# Substitutions in a minibinder against a DUF86 protein

The target is a DUF86 domain-containing protein from the Terrabacteria group.

Target sequence: MGRDLQYLLDILQSAELILTYMNQCSREDFTTNLQLQDAVIRRLLIIAETAKRISEQARQSLPTIPWQEINGMRNRLVHEYDDINLSIVWNVVETELPVLIQELKALIPPETGTTPL

Starting binder sequence: QIEEAIKAFQSLPESEQREIIRLIQEILQEMESEQRSREEIFDKLQELFDLNVRIIASLKSPKEKKALRAFLRAVISRLFRKYRRFLRAERQ

Folding the sequences together gives this model.
């Protein structure tokens, strides 16, 4: 018995938490707030590490999730921790995270959302 | 869409169809039981997800994979929505 569904739920929760941190946050707000930067980066690392625990078969059953980009994200963040490129972090939050959340919500909807049938 | 998903499910071996239906029934029955357990319900959801993943991996046709994936995702998402309602009711 795997734990892939729990790992997917954990990823969704972490991704949504990042969006909560960044709510109505401009790029200038982000680049000047070290505490916010650290919180977002830590959550991105959690997402990347959790994604590695998901089985290959589960990844193949969810081909619309950008698994290769998620793995590359971790490598970028780890290698540049002391010299972090905030433009990469910003672009991940702005462009990649919403797609990931949309794909995960199709499987794990919020209580009140509408599900297509 | 729905017709294609139903056809994909009906094309599965009978034993796989029965196991999926059994798990769905067990999840629904546990949610309606007076002795219901949130942990037991989630464990069965995990089991259903794992079964769906295995079945999809065994299919050779991309078209059948896509249709079955859509069907099983819809089933799991509806059960998960019921599960979230169950969690909220327990907190109250």
């Amino acid at each position: 018995m795997g734990r892939d569904l729990q790992y997917l739920l954990d990823i969704l929760q972490s991704a949504e938490l990042i969006l909560t941190y960044m709510n109505q946050c401009s790029r200038e707000d982000f680049t000047t707030n070290l505490q916010l930067q650290d919180a977002v980066i830590r959550r991105l690392l959690i997402i990347a590490e959790t994604a590695k625990r998901i089985s290959e078969q589960a990844r193949q059953s969810l081909p619309t999730i950008p698994w290769q980009e998620i793995n590359g994200m971790r490598n970028r963040l780890v290698h540049e921790y002391d010299d972090i490129n905030l433009s990469i972090v910003w672009n991940v939050v702005e462009t990649e995270l919403p797609v990931l959340i949309q794909e995960l919500k199709a499987l794990i909807p919020p209580e009140t959302g509408t599900t297509p049938l | 869409q729905i017709e294609e998903a139903i056809k994909a499910f009906q094309s599965l071996p009978e034993s796989e169809q029965r196991e999926i239906i059994r798990l769905i029934q067990e999840i629904l029955q546990e949610m309606e039981s007076e002795q219901r357990s949130r942990e037991e319900i989630f464990d069965k959801l995990q089991e259903l997800f794992d079964l769906n993943v295995r079945i999809i991996a065994s299919l050779k046709s991309p078209k059948e994979k896509k249709a079955l994936r859509a069907f099983l995702r819809a089933v799991i998402s509806r059960l998960f929505r019921k599960y979230r309602r169950f969690l909220r009711a327990e907190r109250q």

All structures and outcomes here are computed predictions, not measurements.

## 1. R84F

Does the R84F variant hold on to the target more tightly?

Result: Seemingly not; its predicted grip loosens sharply. R84, on the binder's helix 4, hydrogen-bonds to the backbone of target P109 and lies against P110 and E111. Phenylalanine cannot donate that bond, which may be why the variant finds no reliable pose. The starting design remains the current lead.

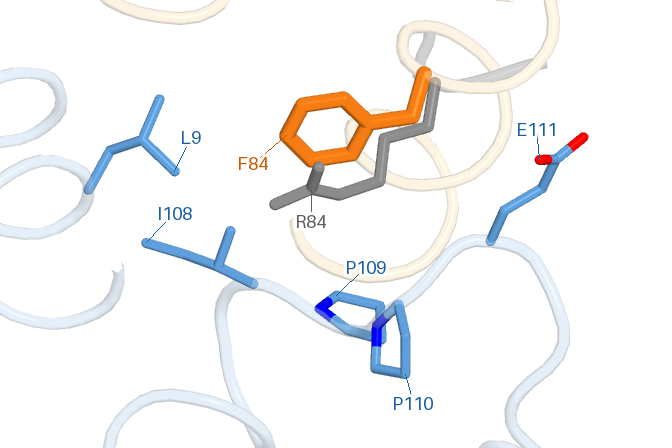
R84F overlaid on the earlier pose near target P109, P110 and E111, with the old side chain gray, the new one orange and target residues blue. The close-ups each come from a single predicted structure, whose polar contacts are dashed; the description keeps to bonds found in a majority of the models.

## 2. I76M

Should we expect I76M to boost binding?

Result: Yes, a boost is predicted. On helix 4, I76 touches target L107, while methionine reaches L5 as well. Its longer, flexible side chain probably fills the space between these leucines better. I76M is carried forward.

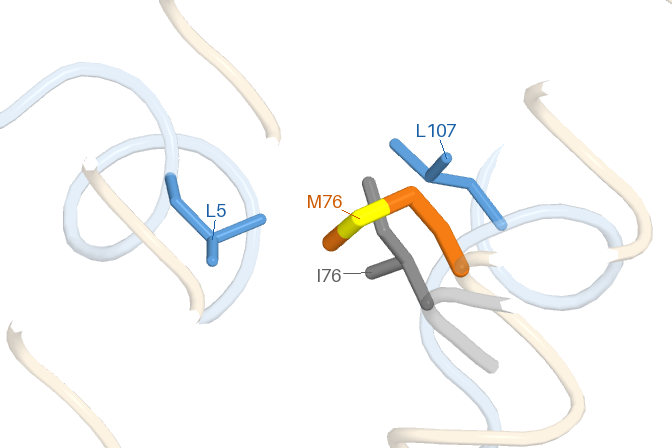
I76M with target L5 and L107.

## 3. R73P and R84F

Is R73P with R84F affinity-enhancing, affinity-reducing or affinity-neutral?

Result: Affinity-enhancing, as modelled. On helix 4, P73 keeps arginine's contact with target L107 but loses A106. F84 gives up P109 and P110 to rest against I108 and E111. Elsewhere, binder F49 gains target L62, R69 bonds to the Q60 backbone, and S77 forms a backbone-to-backbone hydrogen bond with L107.

R84F alone hurt the starting design, so its effect appears to depend on P73, M76 or both. Proline may adjust the helix enough to seat the ring. Both substitutions join the current lead.

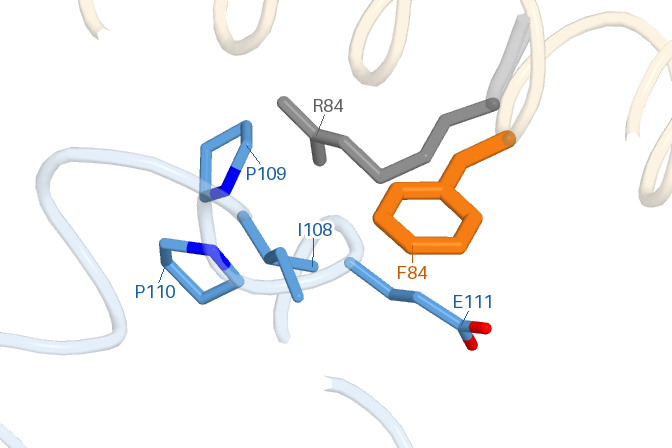
R84F with target I108, P109, P110 and E111.

## 4. E47M and V53L

Is E47M with V53L an upgrade over the current lead?

Result: No, it is a large predicted downgrade, and both are dropped. On helix 3, E47 only grazes target M1, whereas V53 sits against Q57 and A58. Leucine may crowd that spot, but the variant has no dependable pose and neither substitution is tested alone.

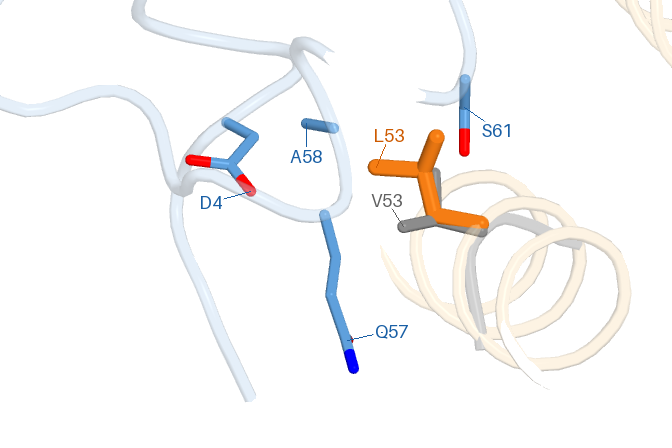
V53L overlaid on the earlier pose near target D4, Q57, A58 and S61.

## 5. D50N and A70I

Should D50N and A70I go into an affinity-maturation round?

Result: Yes; they are predicted to improve binding, and both enter the current lead. D50, on helix 3, bonds to the backbone of target G2 but sits near the like-charged D4. Neutral asparagine keeps that bond, adds one to the M1 backbone and leans against M1. Position 70, on helix 4, makes no lasting target contact either way. Relief of repulsion is a plausible cause, though A70I could contribute indirectly.

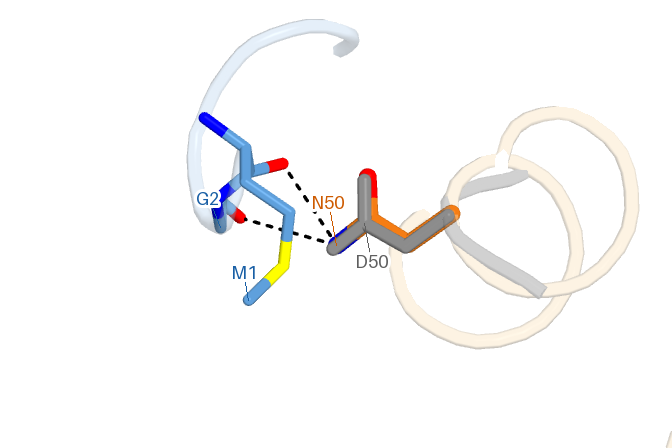
D50N with target M1 and G2.

## 6. R91Q

Is R91Q deleterious to binding?

Result: No, it is predicted to be neutral. R91, at the end of helix 4, forms a salt bridge with target E111, and glutamine loses touch with the target. This peripheral charge pair apparently adds little. The current lead keeps R91.

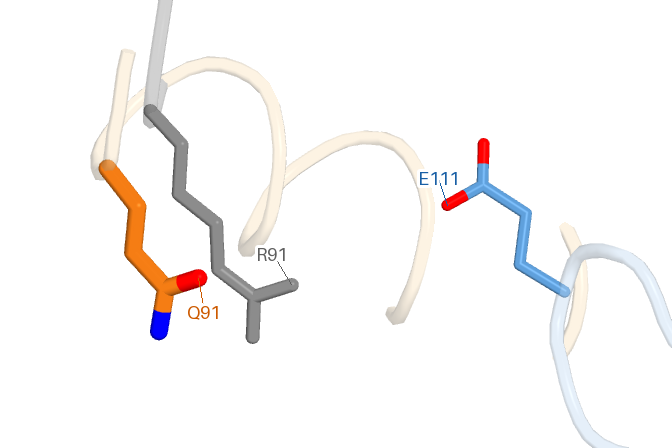
R91Q with target E111.

## 7. R69Q

Does the R69Q variant grip the target more tightly?

Result: Seemingly not; its modelled grip stays similar. Like arginine, glutamine at this helix 4 position bonds to the backbone of target Q60 and touches S61 and P63. The positive charge therefore seems dispensable. R69 stays.

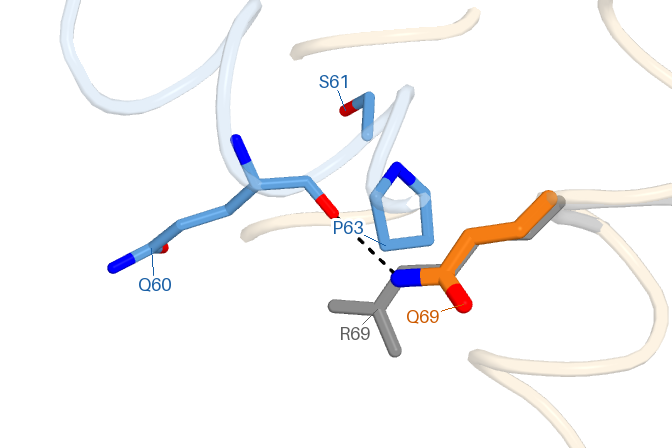
R69Q with target Q60, S61 and P63.

## 8. R69Q and S77N

Should we expect R69Q with S77N to boost binding?

Result: No, expect little change. Q69 again preserves arginine's contacts. On helix 4, N77 retains serine's backbone bond to target L107 and contact with P109, adding a bond to the K105 backbone and side contacts with A106 and L107. Binder P73 also gains target L62, and F84 gains P109. These additions bring no predicted benefit, perhaps because the new bond merely replaces one to water. Neither substitution is kept.

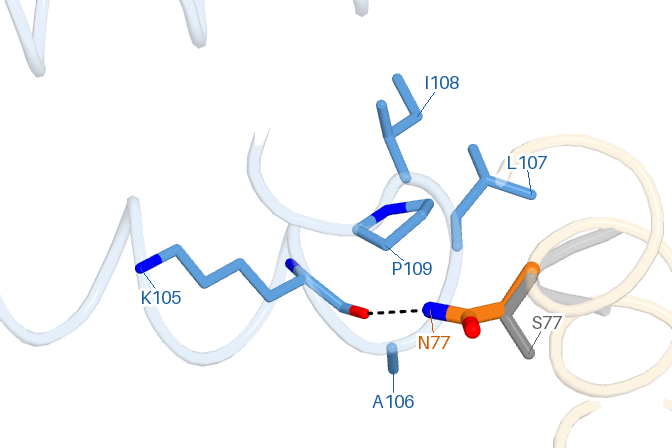
S77N with target K105 through P109.

## 9. S77N and F80M

How should S77N with F80M be categorised for affinity?

Result: Affinity-reducing, by prediction, so both are dropped. F80, on helix 4, spans target L5, I108 and P109, but methionine retains only P109. N77 again bonds to the K105 backbone and binder F84 gains P109, while P73 loses L107. Since S77N was tolerated in variant 8, losing the broad aromatic ring is the likelier cause.

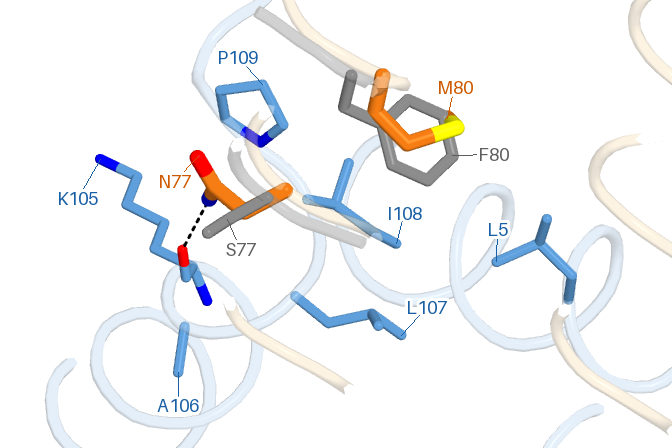
S77N and F80M with target L5 and K105 through P109.

## 10. F49Y and R69K

Is F49Y with R69K an upgrade for binding?

Result: No, the prediction is a steep downgrade, with no trustworthy pose. F49, on helix 3, nestles among target D4, L5, L8, A58, L62 and L107. Tyrosine would push a hydroxyl into this largely nonpolar pocket. That makes it the main suspect, although K69 might also lose arginine's bond to target Q60. The current lead stands.

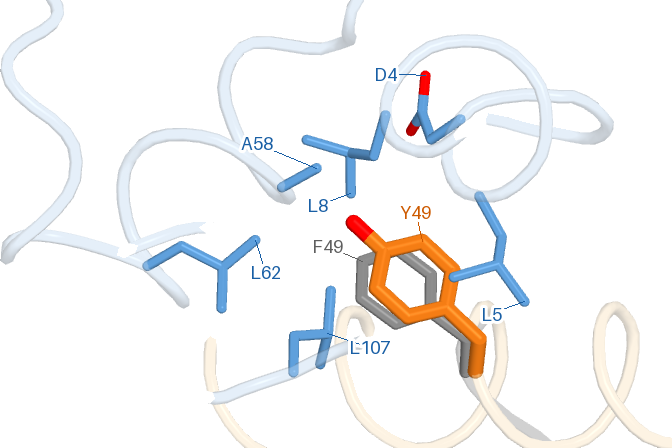
F49Y overlaid on the earlier pose among target D4, L5, L8, A58, L62 and L107.

## 11. F80H and R91V

Should F80H and R91V go into an affinity-maturation round?

Result: No; they seem to undermine predicted binding severely, leaving the pose uncertain. Valine cannot keep the salt bridge to target E111, but variant 6 lost it harmlessly. Suspicion falls on histidine, a smaller, more polar ring that probably suits target L5, I108 and P109 poorly.

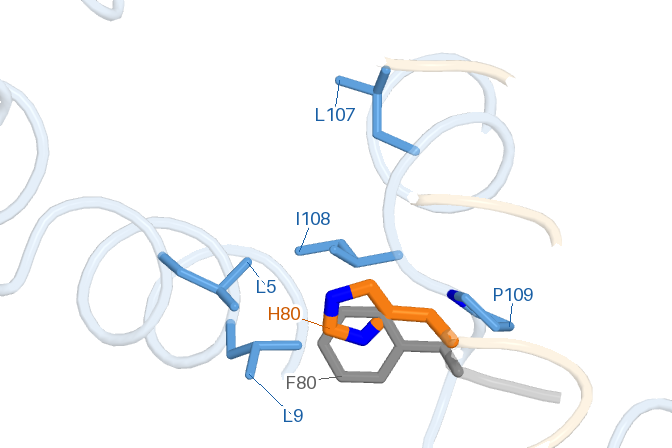
F80H with target L5, L9, L107, I108 and P109.

## 12. F84V and R85Y

Is F84V with R85Y deleterious to binding?

Result: Yes, strongly so in the prediction, and neither is kept. V84 touches target P110 and E111 but loses I108. Its neighbor Y85 just brushes P116, where arginine had no persistent contact. Along helix 4, P73 loses target L107, M76 loses L5, and S77 loses its backbone bond. Valine may be too short to hold this stretch in place, though tyrosine could share the blame.

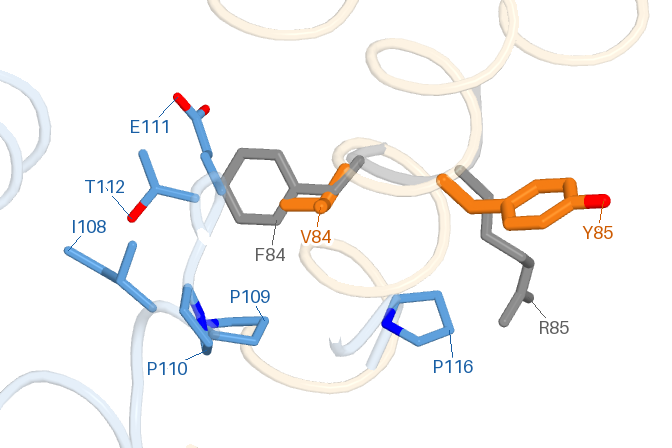
F84V and R85Y with target I108 through T112 and P116.

## 13. L45A and F80Y

Does the variant with L45A and F80Y hold the target more tightly?

Result: Seemingly not; its computed grip is much looser. Position 45, on helix 3, only skims target L5 before and after. Y80 loses L5 and lies along L107 through P110 as the pose shifts. Binder F49 and M76 both lose L107, and M76 also loses L5. The hydroxyl may displace the binder, or alanine may weaken its internal packing. Both are discarded.

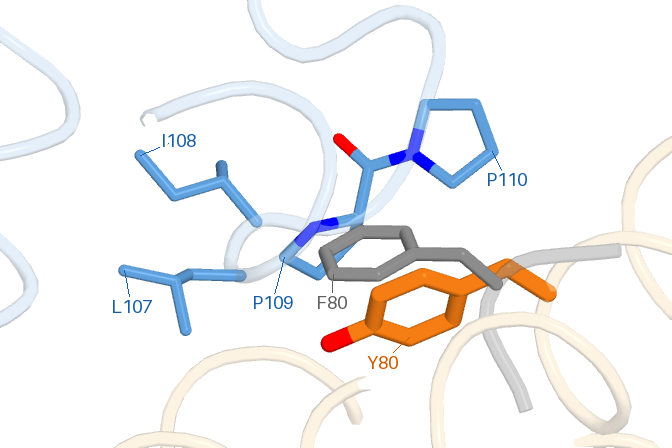
F80Y with target L107 through P110, the old binder overlaid on the new pose.

## 14. F49L and R88I

Should we expect F49L with R88I to boost binding?

Result: No, expect a large decline; the current lead is unchanged. Leucine is nonpolar but probably underfills the pocket around target L5, L8 and L107. Isoleucine cannot make the hydrogen bond from R88, on helix 4, to target T112. With no credible pose and no separate tests, either loss could matter.

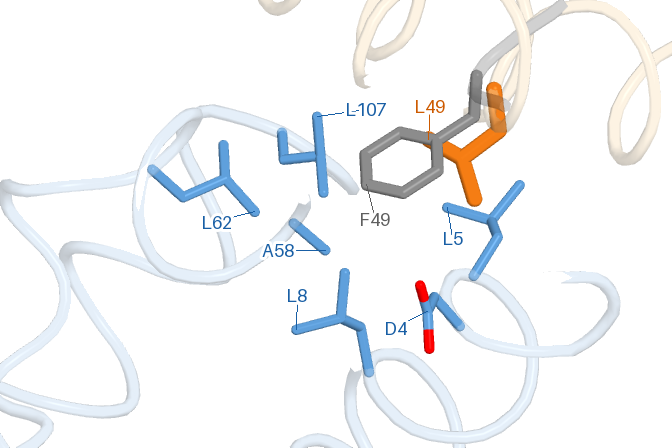
F49L overlaid on the earlier pose among target D4, L5, L8, A58, L62 and L107.

## 15. I56D and F80Y

Does I56D with F80Y enhance, reduce or preserve affinity?

Result: It greatly reduces predicted affinity, and both are dropped. The model cannot place this variant reliably. I56, on helix 3, rests against target S61, where aspartate would introduce a charge that may be partly buried. Tyrosine again adds a hydroxyl to the nonpolar site at position 80. Its presence in two steep declines is suggestive, but it is never isolated.

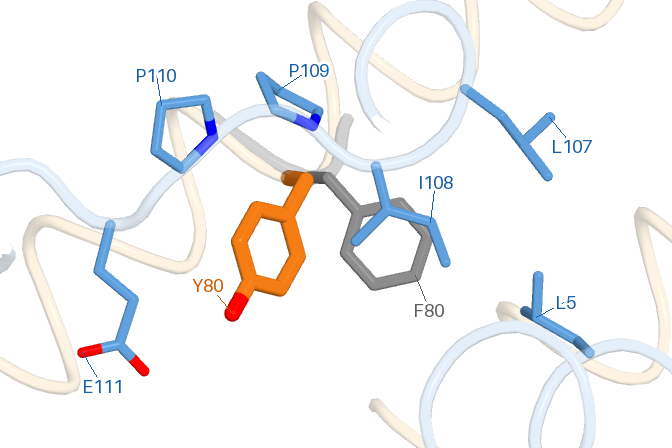
F80Y overlaid on the earlier pose near target L5 and L107 through E111.

## 16. A57T

Is A57T an upgrade over the current lead?

Result: No, it is a predicted sideways move. Alanine and threonine at this helix 3 position both touch target Q57. There seems to be room for the larger side chain, but it finds no new partner. A57 stays.

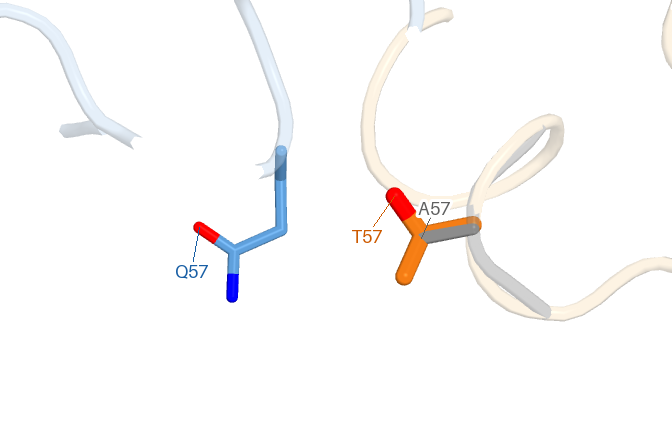
A57T with target Q57.

## 17. L72V and L87H

Should L72V and L87H go into an affinity-maturation round?

Result: No; they are predicted to weaken binding. On helix 4, L72 lightly touches target S61, L62 and L107, while the shorter valine grazes only L107. Neighboring P73 loses L107. Position 87 has no stable target contact either way. Thinner packing at 72 could explain the decline, but L87H may contribute.

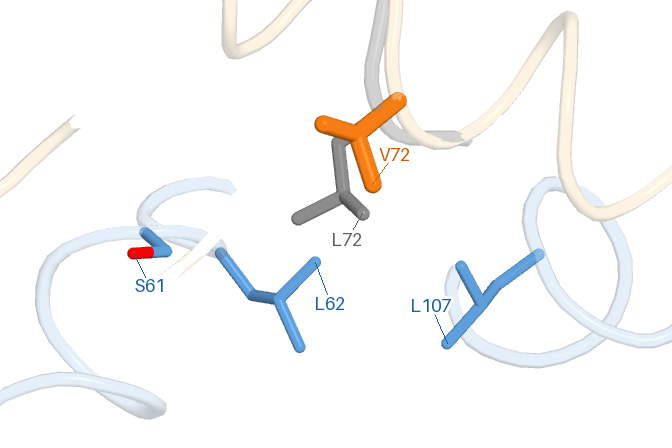
L72V with target S61, L62 and L107.

## 18. L87K

Is L87K deleterious to binding?

Result: Yes, it is predicted to be deleterious, and L87 stays. Leucine at this helix 4 position makes no sustained target contact, whereas lysine lies against target E111 and forms a salt bridge with it. The contacts do not explain the decline. Leucine may support the binder's own fold, which would also fit variant 17.

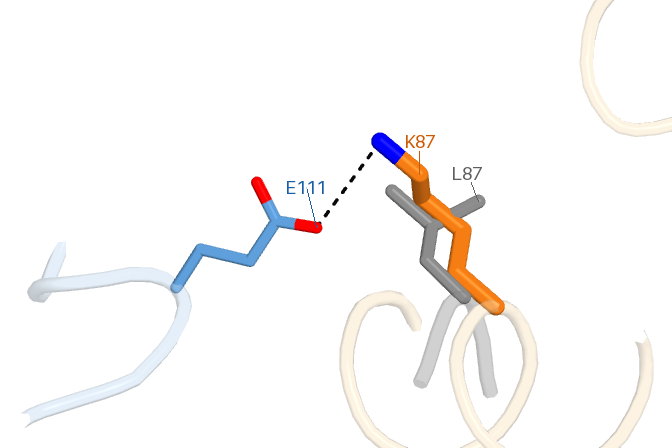
L87K with target E111.

## The final design

The best design overall is variant 5, carrying D50N, A70I, R73P, I76M and R84F. It is predicted to bind far better than the starting design, with a confidently modelled interface.

Final binder sequence: QIEEAIKAFQSLPESEQREIIRLIQEILQEMESEQRSREEIFDKLQELFNLNVRIIASLKSPKEKKALRIFLPAVMSRLFRKYFRFLRAERQ

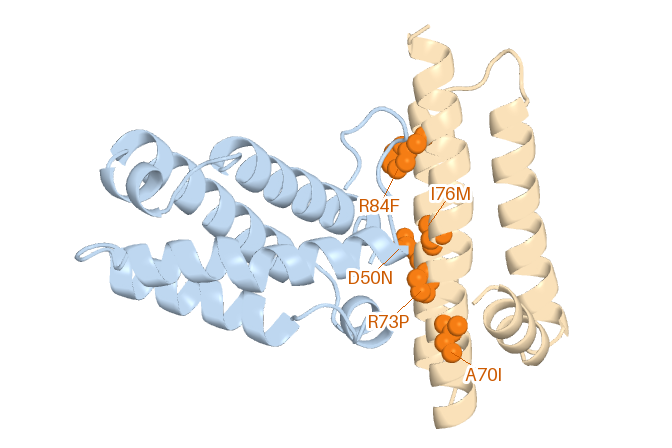
The final complex, with the target pale blue, the binder pale orange and side chains that differ from the start as orange spheres.

## What this target wants from a binder

The predictions favor a nonpolar center built from helices 3 and 4. Binder F49 fills the pocket around target L5, L8, L62 and L107, M76 bridges L5 and L107, and F80 spans L5, I108 and P109. Phenylalanine is preferred at 49 and 80: every variant with a smaller or more polar replacement does worse, though each carries a second substitution. F84 extends the surface to target I108, but is favored only in designs that also have P73 and M76. Binder F42 covers target L5, Q6 and L9 and is never varied.

Around this center, the predictions favor hydrogen bonds to the target's backbone, made by binder Q46, N50, R69 and the backbone of S77. A neutral amide appears to suit position 50, near target D4, and glutamine serves as well as arginine at 69. Positions 57, 77 and 91 tolerate the changes tried without gain.

The predictions advise caution about enlarging V53, charging I56, shortening L45, L72 or F84, and replacing L87. They also discourage chasing salt bridges to target E111, since removing one changes little and adding one accompanies a decline.